Scientist: An exposed phenylalanine stands out in this site on the AraC effector-binding domain-containing protein from Paenibacillus dendritiformis. The target sequence is: MEGSIVTKGEFKIVGMGWTGPFSAAPAIPSLWQEFAERVNEIEYRIHPFQFVAASHDRPTDFTYYIGVEVSDWGQLPDGMIGLTIPTQRYARFTCTGPMAQVSDFYVRCFDWIRQEGYEKNNAVLGLESYDQRYHPAIDDPDRETNEFEIYIPLQS

The starting design, a 63-residue minibinder, is: QSLASFFKSSGLGEILLVRALAQFFRGSDNVPDAVKEFFDEFMAADDEEAEEIINEFLKKMKQ

Predicted complex (target, then binder):
């Protein structure tokens, strides 16, 4: 697997946030379900089939956002938030295959970043981009055709 | 759904486990190898052993 270096310009999402320890992560499928049921409340969605997961991992817990890119926040639905994701350089990787292989995806991504002389930026949100190729809360994780992108933020 | 079942088979769980492992091992000399070794052991374990593995790991993360 080879990555690419991309700079994503500033963009906006509207979505739902969650913070908790990794032991409470089984609550996240319910967050996805609620968000999917309510996504039509969002006024200015740009990409009708795409979802963005944004996360900040810490030693004991993590913050996880599920959202959709918008051209403007508009009037935020009750229980939703607007985020502005700043311009940031990422290592982008396309991950294809069953989720039982996901450790291999991430191992190759981290090895590639190190080999190419980059460092992960632990101070900013990492991103995962999902669409019709694979929805992590709905689709069968065992499909060989599952595909999504990860964006690992890099130190300048 | 048990913790092990969530992390072994939900798709989201597998992605989140790898990220938790990367965070846990972040100071080690070889994060990719540490993550893979744990993940492979966990995925190969039977239900009872997998539950013990994941609960011990999450307890260690809180420290």
């Amino acid at each position: 697997m080879e990555g690419s270096i991309v700079t994503k310009g500033e963009f906006k999402i509207v979505g739902m946030g969650w913070t908790g320890p990794f032991s409470a992560a089984p609550a996240i499928p319910s967050l996805w379900q609620e968000f999917a049921e309510r996504v039509n409340e969002i006024e200015y969605r740009i990409h009708p089939f795409q979802f963005v997961a944004a996360s900040h991992d810490r030693p004991t817990d993590f913050t996880y956002y599920i959202g959709v890119e918008v051209s403007d926040w508009g009037q935020l639905p009750d229980g939703m938030i607007g985020l502005t994701i700043p311009t940031q350089r990422y290592a982008r990787f396309t991950c294809t295959g069953p989720m039982a292989q996901v450790s291999d995806f991430y191992v190759r991504c981290f090895d590639w970043i190190r080999q190419e002389g980059y460092e992960k930026n632990n101070a900013v949100l990492g991103l995962e981009s999902y669409d019709q190729r694979y929805h992590p809360a709905i689709d069968d994780p065992d499909r060989e055709t599952n595909e999504f992108e990860i964006y690992i933020p890099l130190q300048s | 759904q048990s913790l092990a079942s969530f992390f072994k088979s939900s798709g989201l769980g597998e992605i989140l486990l790898v990220r938790a492992l990367a965070q846990f091992f972040r100071g080690s000399d070889n994060v990719p190898d540490a993550v893979k070794e744990f993940f492979d052991e966990f995925m190969a374990a039977d239900d009872e052993e997998a539950e013990e593995i994941i609960n011990e790991f999450l307890k260690k993360m809180k420290q």

How do they fit together?

Colleague: That phenylalanine is the target's Phe22, on a helix that also presents Ala25, Pro26 and Pro29. The site includes another helix running through Met99 and Phe110, and strands bearing the acidic Asp57 and Glu128. The binder's second helix reaches all these regions, with its other three helices contributing alongside. Every structure and binding effect here is a computed estimate that only experiments could confirm.

Scientist: What happens in the first step, changing the binder's alanine 22 to tyrosine?

Colleague: Predicted affinity is far lower. Ala22, in the second helix, rests against the target's Phe110, whereas the variant cannot be placed on the target reliably. Probably there is room for a methyl group but not a phenol ring.

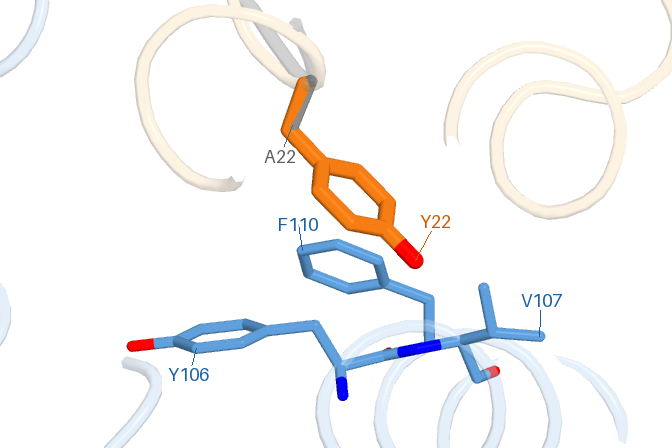
Alanine 22 (gray) to tyrosine (orange), overlaid on the earlier design's pose, with target residues Tyr106, Val107 and Phe110 in blue. The close-ups each come from a single predicted structure, whose polar contacts are dashed; the text follows the consensus of the predictions, so the two can differ.

Scientist: And phenylalanine 6 to histidine, in the first helix?

Colleague: It scores below the starting design. Phe6 covers the target's Ala25, Pro26 and Pro29, while histidine reaches only Pro26. A smaller, polar ring seems ill suited to this nonpolar patch, even though the binder's Gly11 gains a backbone hydrogen bond to target Tyr134.

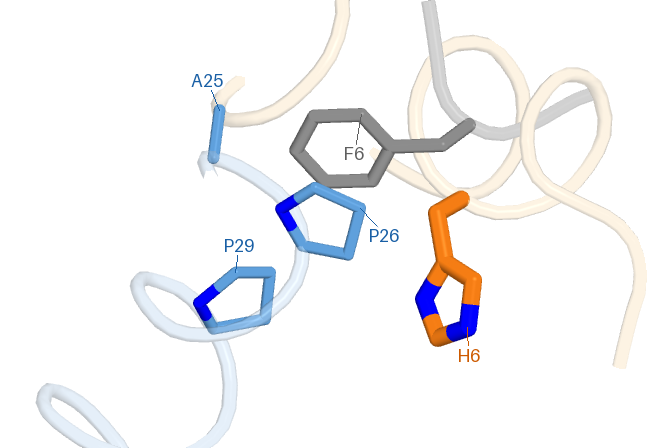
Phenylalanine 6 to histidine, with target Ala25, Pro26 and Pro29.

Scientist: What about glutamate 14 to leucine, in the second helix?

Colleague: The modelled interaction gets stronger, and this becomes the running best. Both side chains touch the target's Met99, but leucine plausibly offers it a better hydrophobic partner than a carboxylate does. Nearby, binder Leu16 gains target Ile28, while binder Ile15 loses Met99.

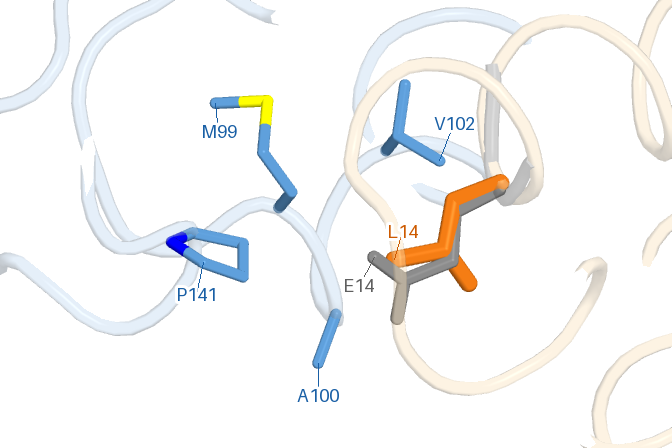
Glutamate 14 to leucine, with target Met99, Ala100, Val102 and Pro141.

Scientist: With Leu14 carried forward, what does phenylalanine 7 to methionine do?

Colleague: It is predicted to destabilize the complex. This first-helix position trades the target's Ala25 for Phe22. New contacts appear elsewhere, including binder Leu17 against Phe22, but apparently they do not make up for losing a rigid ring over Ala25.

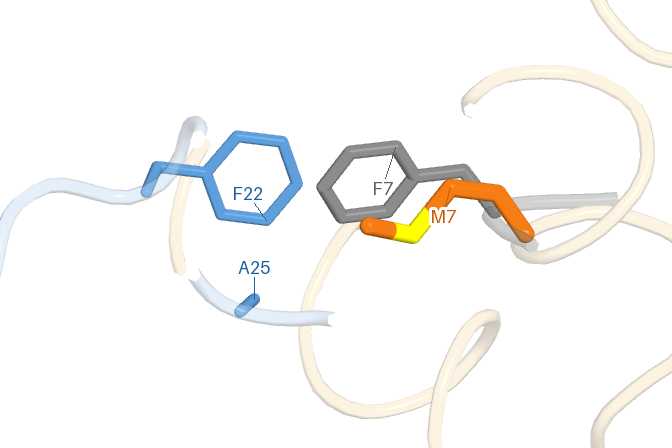
Phenylalanine 7 to methionine, with target Phe22 and Ala25.

Scientist: How does isoleucine 15 to leucine fare, in the second helix?

Colleague: It scores about level with the running best, so Ile15 stays. The side chain shifts from the target's Phe148 to Val102, and binder Leu16 loses target Ile28. It looks like a roughly even exchange of hydrophobic surfaces.

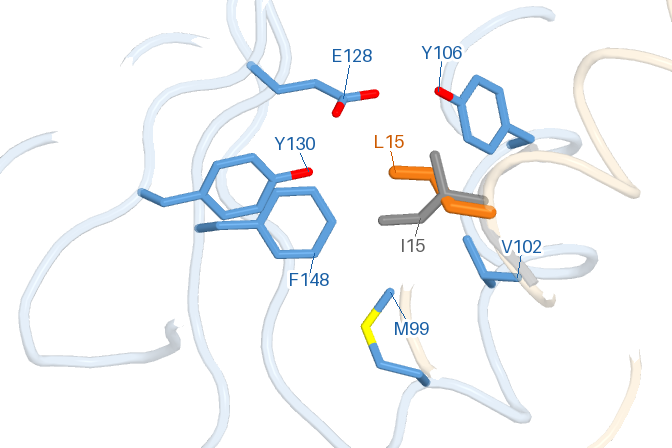
Isoleucine 15 to leucine, with target residues including Val102 and Phe148.

Scientist: Suppose the step is phenylalanine 6 to isoleucine.

Colleague: That is expected to be a weaker binder. Like histidine, isoleucine keeps the target's Pro26 but loses Ala25 and Pro29, and new backbone hydrogen bonds to target Tyr134 and Pro136 do not rescue it. Together, these substitutions suggest that the patch needs a side chain that is broad as well as nonpolar.

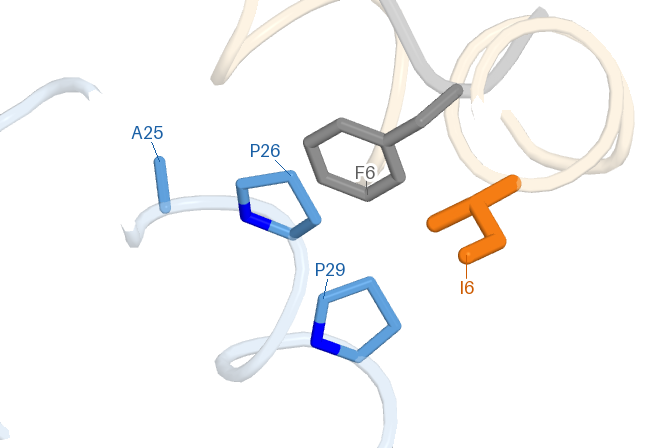
Phenylalanine 6 to isoleucine, with target Ala25, Pro26 and Pro29.

Scientist: What about leucine 58 to phenylalanine, in the fourth helix?

Colleague: Predicted affinity is higher, making this the running best. Either residue lies against the target's Phe22 and Ser23, but phenylalanine can pair one aromatic ring with another, which may be the advantage. Binder Gln23 now reaches Phe22 too, although binder Leu16 lets go of target Ile28.

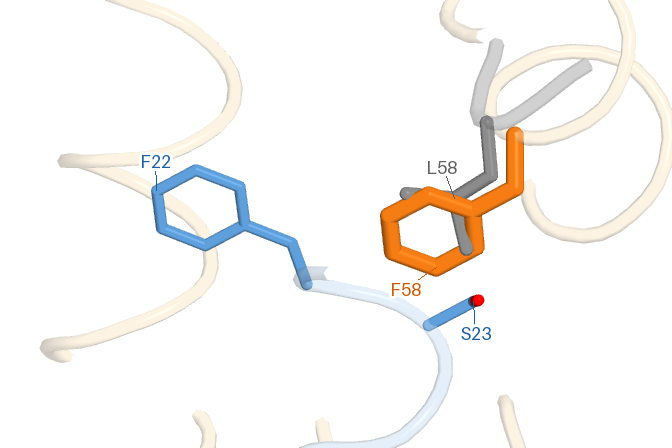
Leucine 58 to phenylalanine, with target Phe22 and Ser23.

Scientist: Keeping Leu14 and Phe58, what follows from arginine 19 to aspartate?

Colleague: The modelled interaction gets much weaker. From the second helix, Arg19 forms salt bridges with the target's Asp57 and Glu128 and a hydrogen bond with Ser55. With aspartate, no dependable bound arrangement emerges. A negative charge facing those carboxylates would probably turn attraction into repulsion.

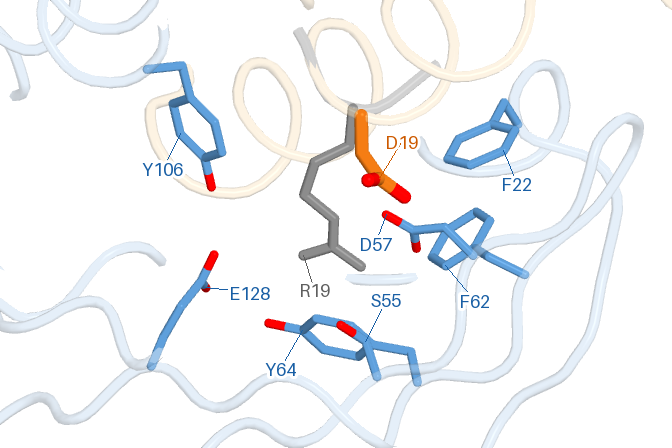
Arginine 19 to aspartate, overlaid on the earlier design's pose, with target residues including Ser55, Asp57 and Glu128.

Scientist: And leucine 14 to phenylalanine?

Colleague: It scores below the running best. The ring keeps the target's Met99 and adds Ala100, while binder Ile15 gains target Val102. The contacts alone do not explain the drop, a reminder that touching more surface need not mean fitting better.

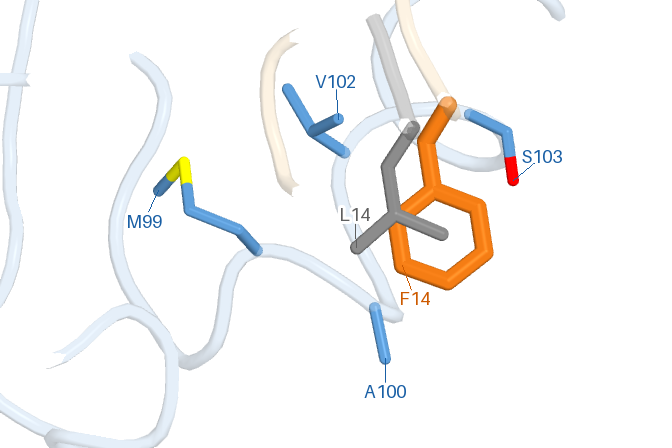
Leucine 14 to phenylalanine, with target Met99, Ala100, Val102 and Ser103.

Scientist: How about glutamine 23 to lysine, late in the second helix?

Colleague: That is predicted to destabilize the complex greatly. Gln23 nestles among the target's Phe22, Asp57, Arg58 and Pro59, of which lysine retains only Pro59. Binder Arg19 also loses its salt bridge to target Glu128. A positive charge near both arginines may unsettle this whole polar region.

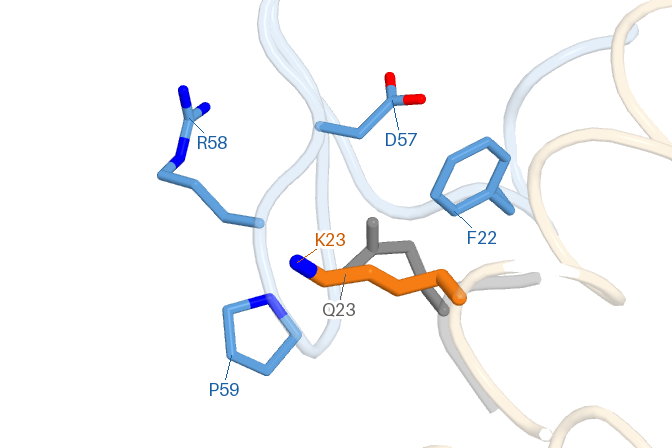
Glutamine 23 to lysine, with target Phe22, Asp57, Arg58 and Pro59.

Scientist: What does leucine 14 to lysine give?

Colleague: Predicted affinity is essentially unchanged, and leucine is retained. Lysine still meets the target's Met99 and also touches Ala100. Its long hydrocarbon stem may stand in for leucine while the charged tip stays in water.

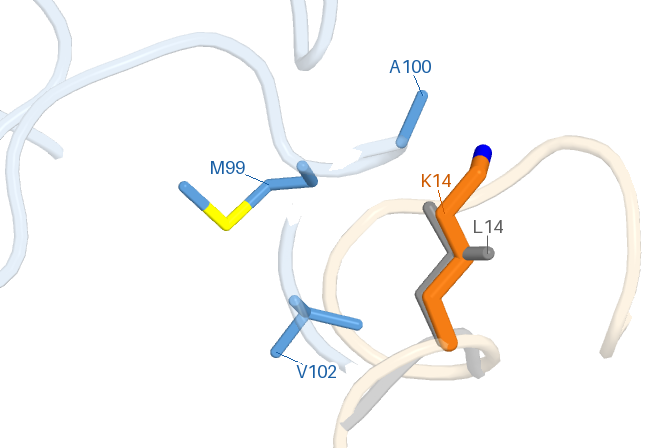
Leucine 14 to lysine, with target Met99, Ala100 and Val102.

Scientist: And phenylalanine 7 to isoleucine?

Colleague: This is expected to be a much weaker binder. Phenylalanine reaches the target's Ala25, whereas isoleucine has no lasting contact with the target, though binder Leu16 picks up Ala25 and Ile28. Reach may matter here, which would fit the smaller penalty for methionine, a longer chain that still finds the target.

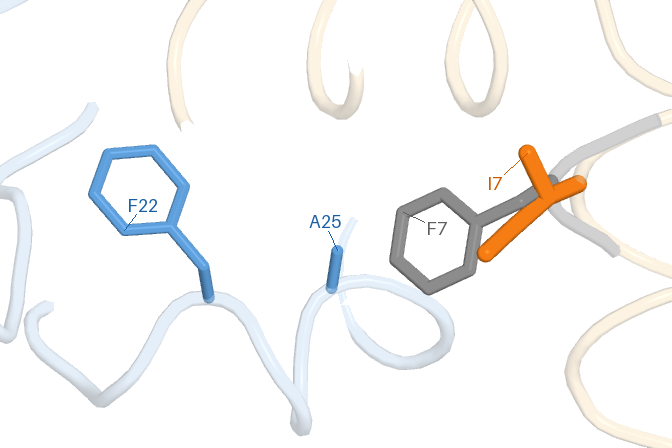
Phenylalanine 7 to isoleucine, with target Phe22 and Ala25.

Scientist: Where does leucine 14 to valine land?

Colleague: It scores below the running best. Valine touches the target's Val102 instead of Met99, and the salt bridge from binder Lys36 to target Asp104 disappears. Valine is probably too short to cover Met99 as leucine and lysine do.

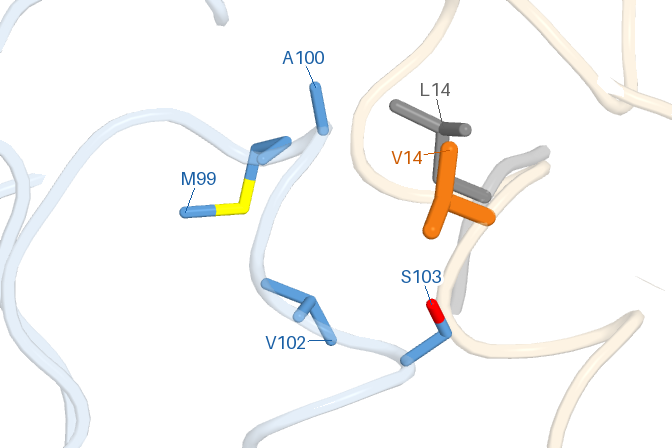
Leucine 14 to valine, with target Met99, Ala100, Val102 and Ser103.

Scientist: What about alanine 20 to isoleucine, in the second helix?

Colleague: Predicted affinity is much lower. Both residues meet the target's Phe22, and binder Ile15 and Leu16 even gain contacts, but binder Arg19 no longer sits snugly against target Asp57. The contacts hardly account for so large a loss; perhaps the branched side chain wedges the helix out of its preferred seat.

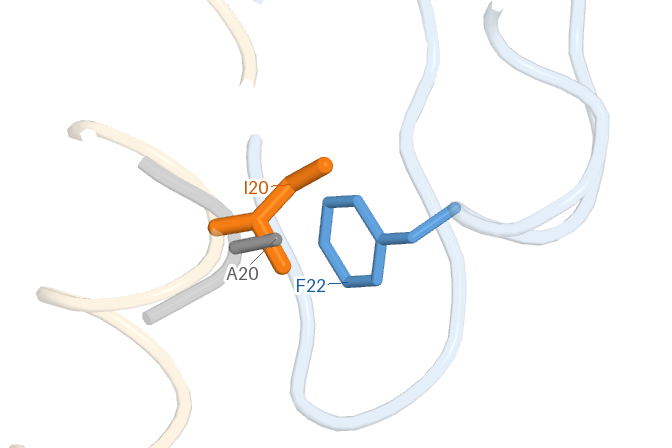
Alanine 20 to isoleucine, with target Phe22.

Scientist: And leucine 3 to glutamate, early in the first helix?

Colleague: The modelled interaction gets weaker. Leucine leans on the target's Pro26, while glutamate merely grazes Ser23. Binder Phe7 takes up contact with Pro26, but a charged residue still seems a poor replacement beside that nonpolar ring.

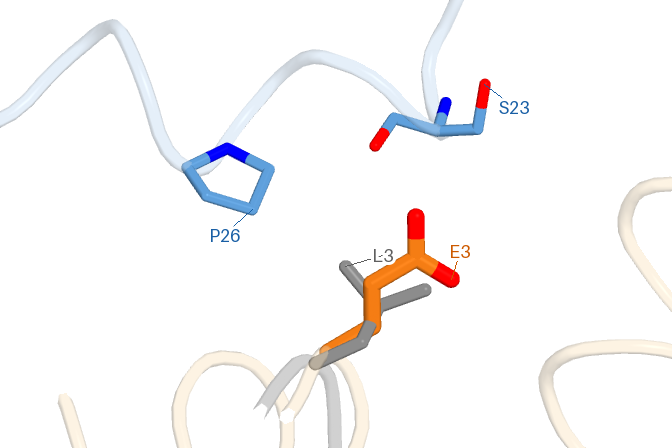
Leucine 3 to glutamate, with target Ser23 and Pro26.

Scientist: How does phenylalanine 58 to isoleucine compare?

Colleague: It is predicted to destabilize the complex. Isoleucine still touches the target's Phe22 and Ser23, but binder Gln23 loses Phe22 and binder Arg26 loses target Pro59. With leucine and isoleucine both trailing phenylalanine, an aromatic ring appears to suit this spot better than aliphatic bulk.

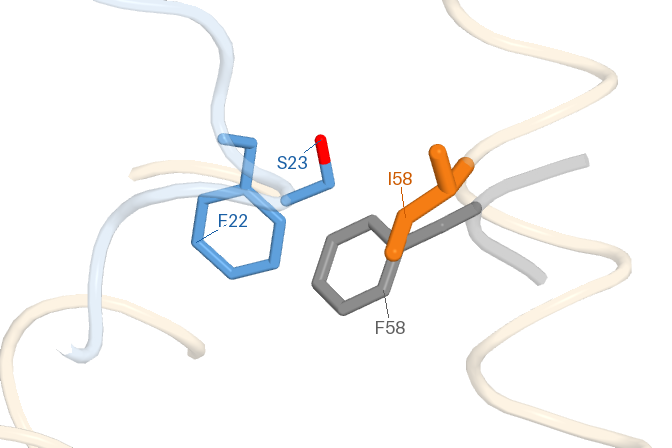
Phenylalanine 58 to isoleucine, with target Phe22 and Ser23.

Scientist: What happens with arginine 19 to histidine?

Colleague: The modelled interaction holds about steady, so Arg19 remains. Histidine replaces the salt bridges to the target's Asp57 and Glu128 with hydrogen bonds, loses Ser55 and adds contact with Phe22. Set beside aspartate, this suggests that the acidic pair needs a hydrogen-bond donor, though not necessarily a full positive charge.

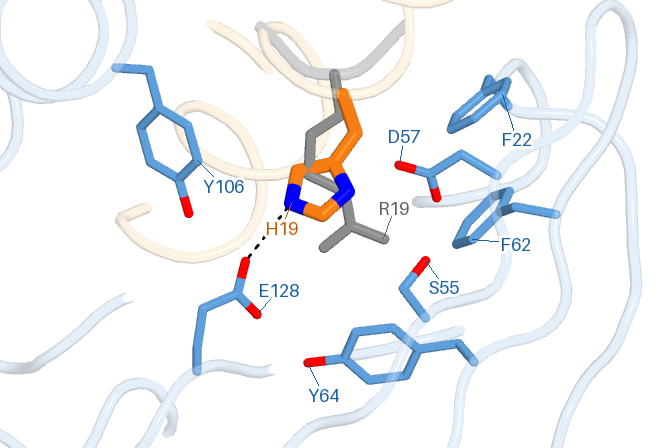
Arginine 19 to histidine, with target residues including Phe22, Ser55, Asp57 and Glu128.

Scientist: And glutamine 23 to histidine?

Colleague: Predicted affinity is lower. Histidine keeps the target's Asp57 and Arg58 but loses Phe22 and Pro59. As with lysine, binder Arg19 fits less closely against Asp57, and binder Arg26 parts from Pro59. Glutamine's flexible, neutral amide may be what lets these neighbours settle.

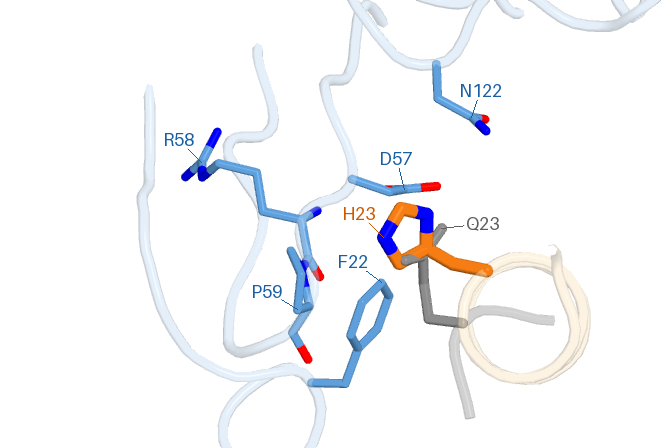
Glutamine 23 to histidine, with target residues including Phe22, Asp57, Arg58 and Pro59.

Scientist: Which design comes out best overall?

Colleague: The one combining glutamate 14 to leucine with leucine 58 to phenylalanine. It scores far above the start, and its interface is predicted with confidence. Its sequence is: QSLASFFKSSGLGLILLVRALAQFFRGSDNVPDAVKEFFDEFMAADDEEAEEIINEFFKKMKQ

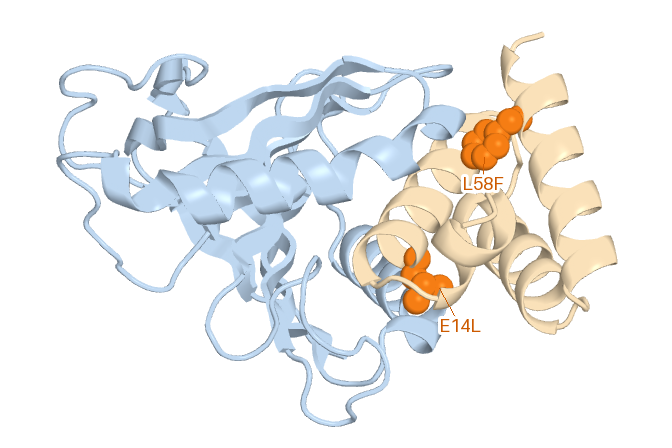
The final complex, with the target pale blue, the binder pale orange, and the substituted Leu14 and Phe58 side chains as orange spheres.

Scientist: So what does this target want from a binder?

Colleague: The predictions favor well-fitted hydrophobic side chains around a polar centre. On one side, that means phenylalanines at binder positions 6 and 7 and leucine at 3, together covering the target's Ala25, Pro26 and Pro29. The target's Phe22 is best served by an aromatic ring at binder position 58 and a small alanine at 20. On the other side, target Met99 prefers leucine or lysine at position 14 over glutamate, valine or phenylalanine, while position 15 accepts isoleucine or leucine.

In the centre, they favor a donor at binder position 19, arginine or histidine, facing the target's Asp57 and Glu128, with glutamine nearby at 23. The binder's Leu12, Leu16, Val18 and Phe39 add nonpolar contacts, and its Lys36 pairs with target Asp104, though no substitution tests their importance.

The largest predicted penalties show what to avoid: bulk at 20 or 22, an acid at 19, lysine at 23, and a short, branched side chain at 7.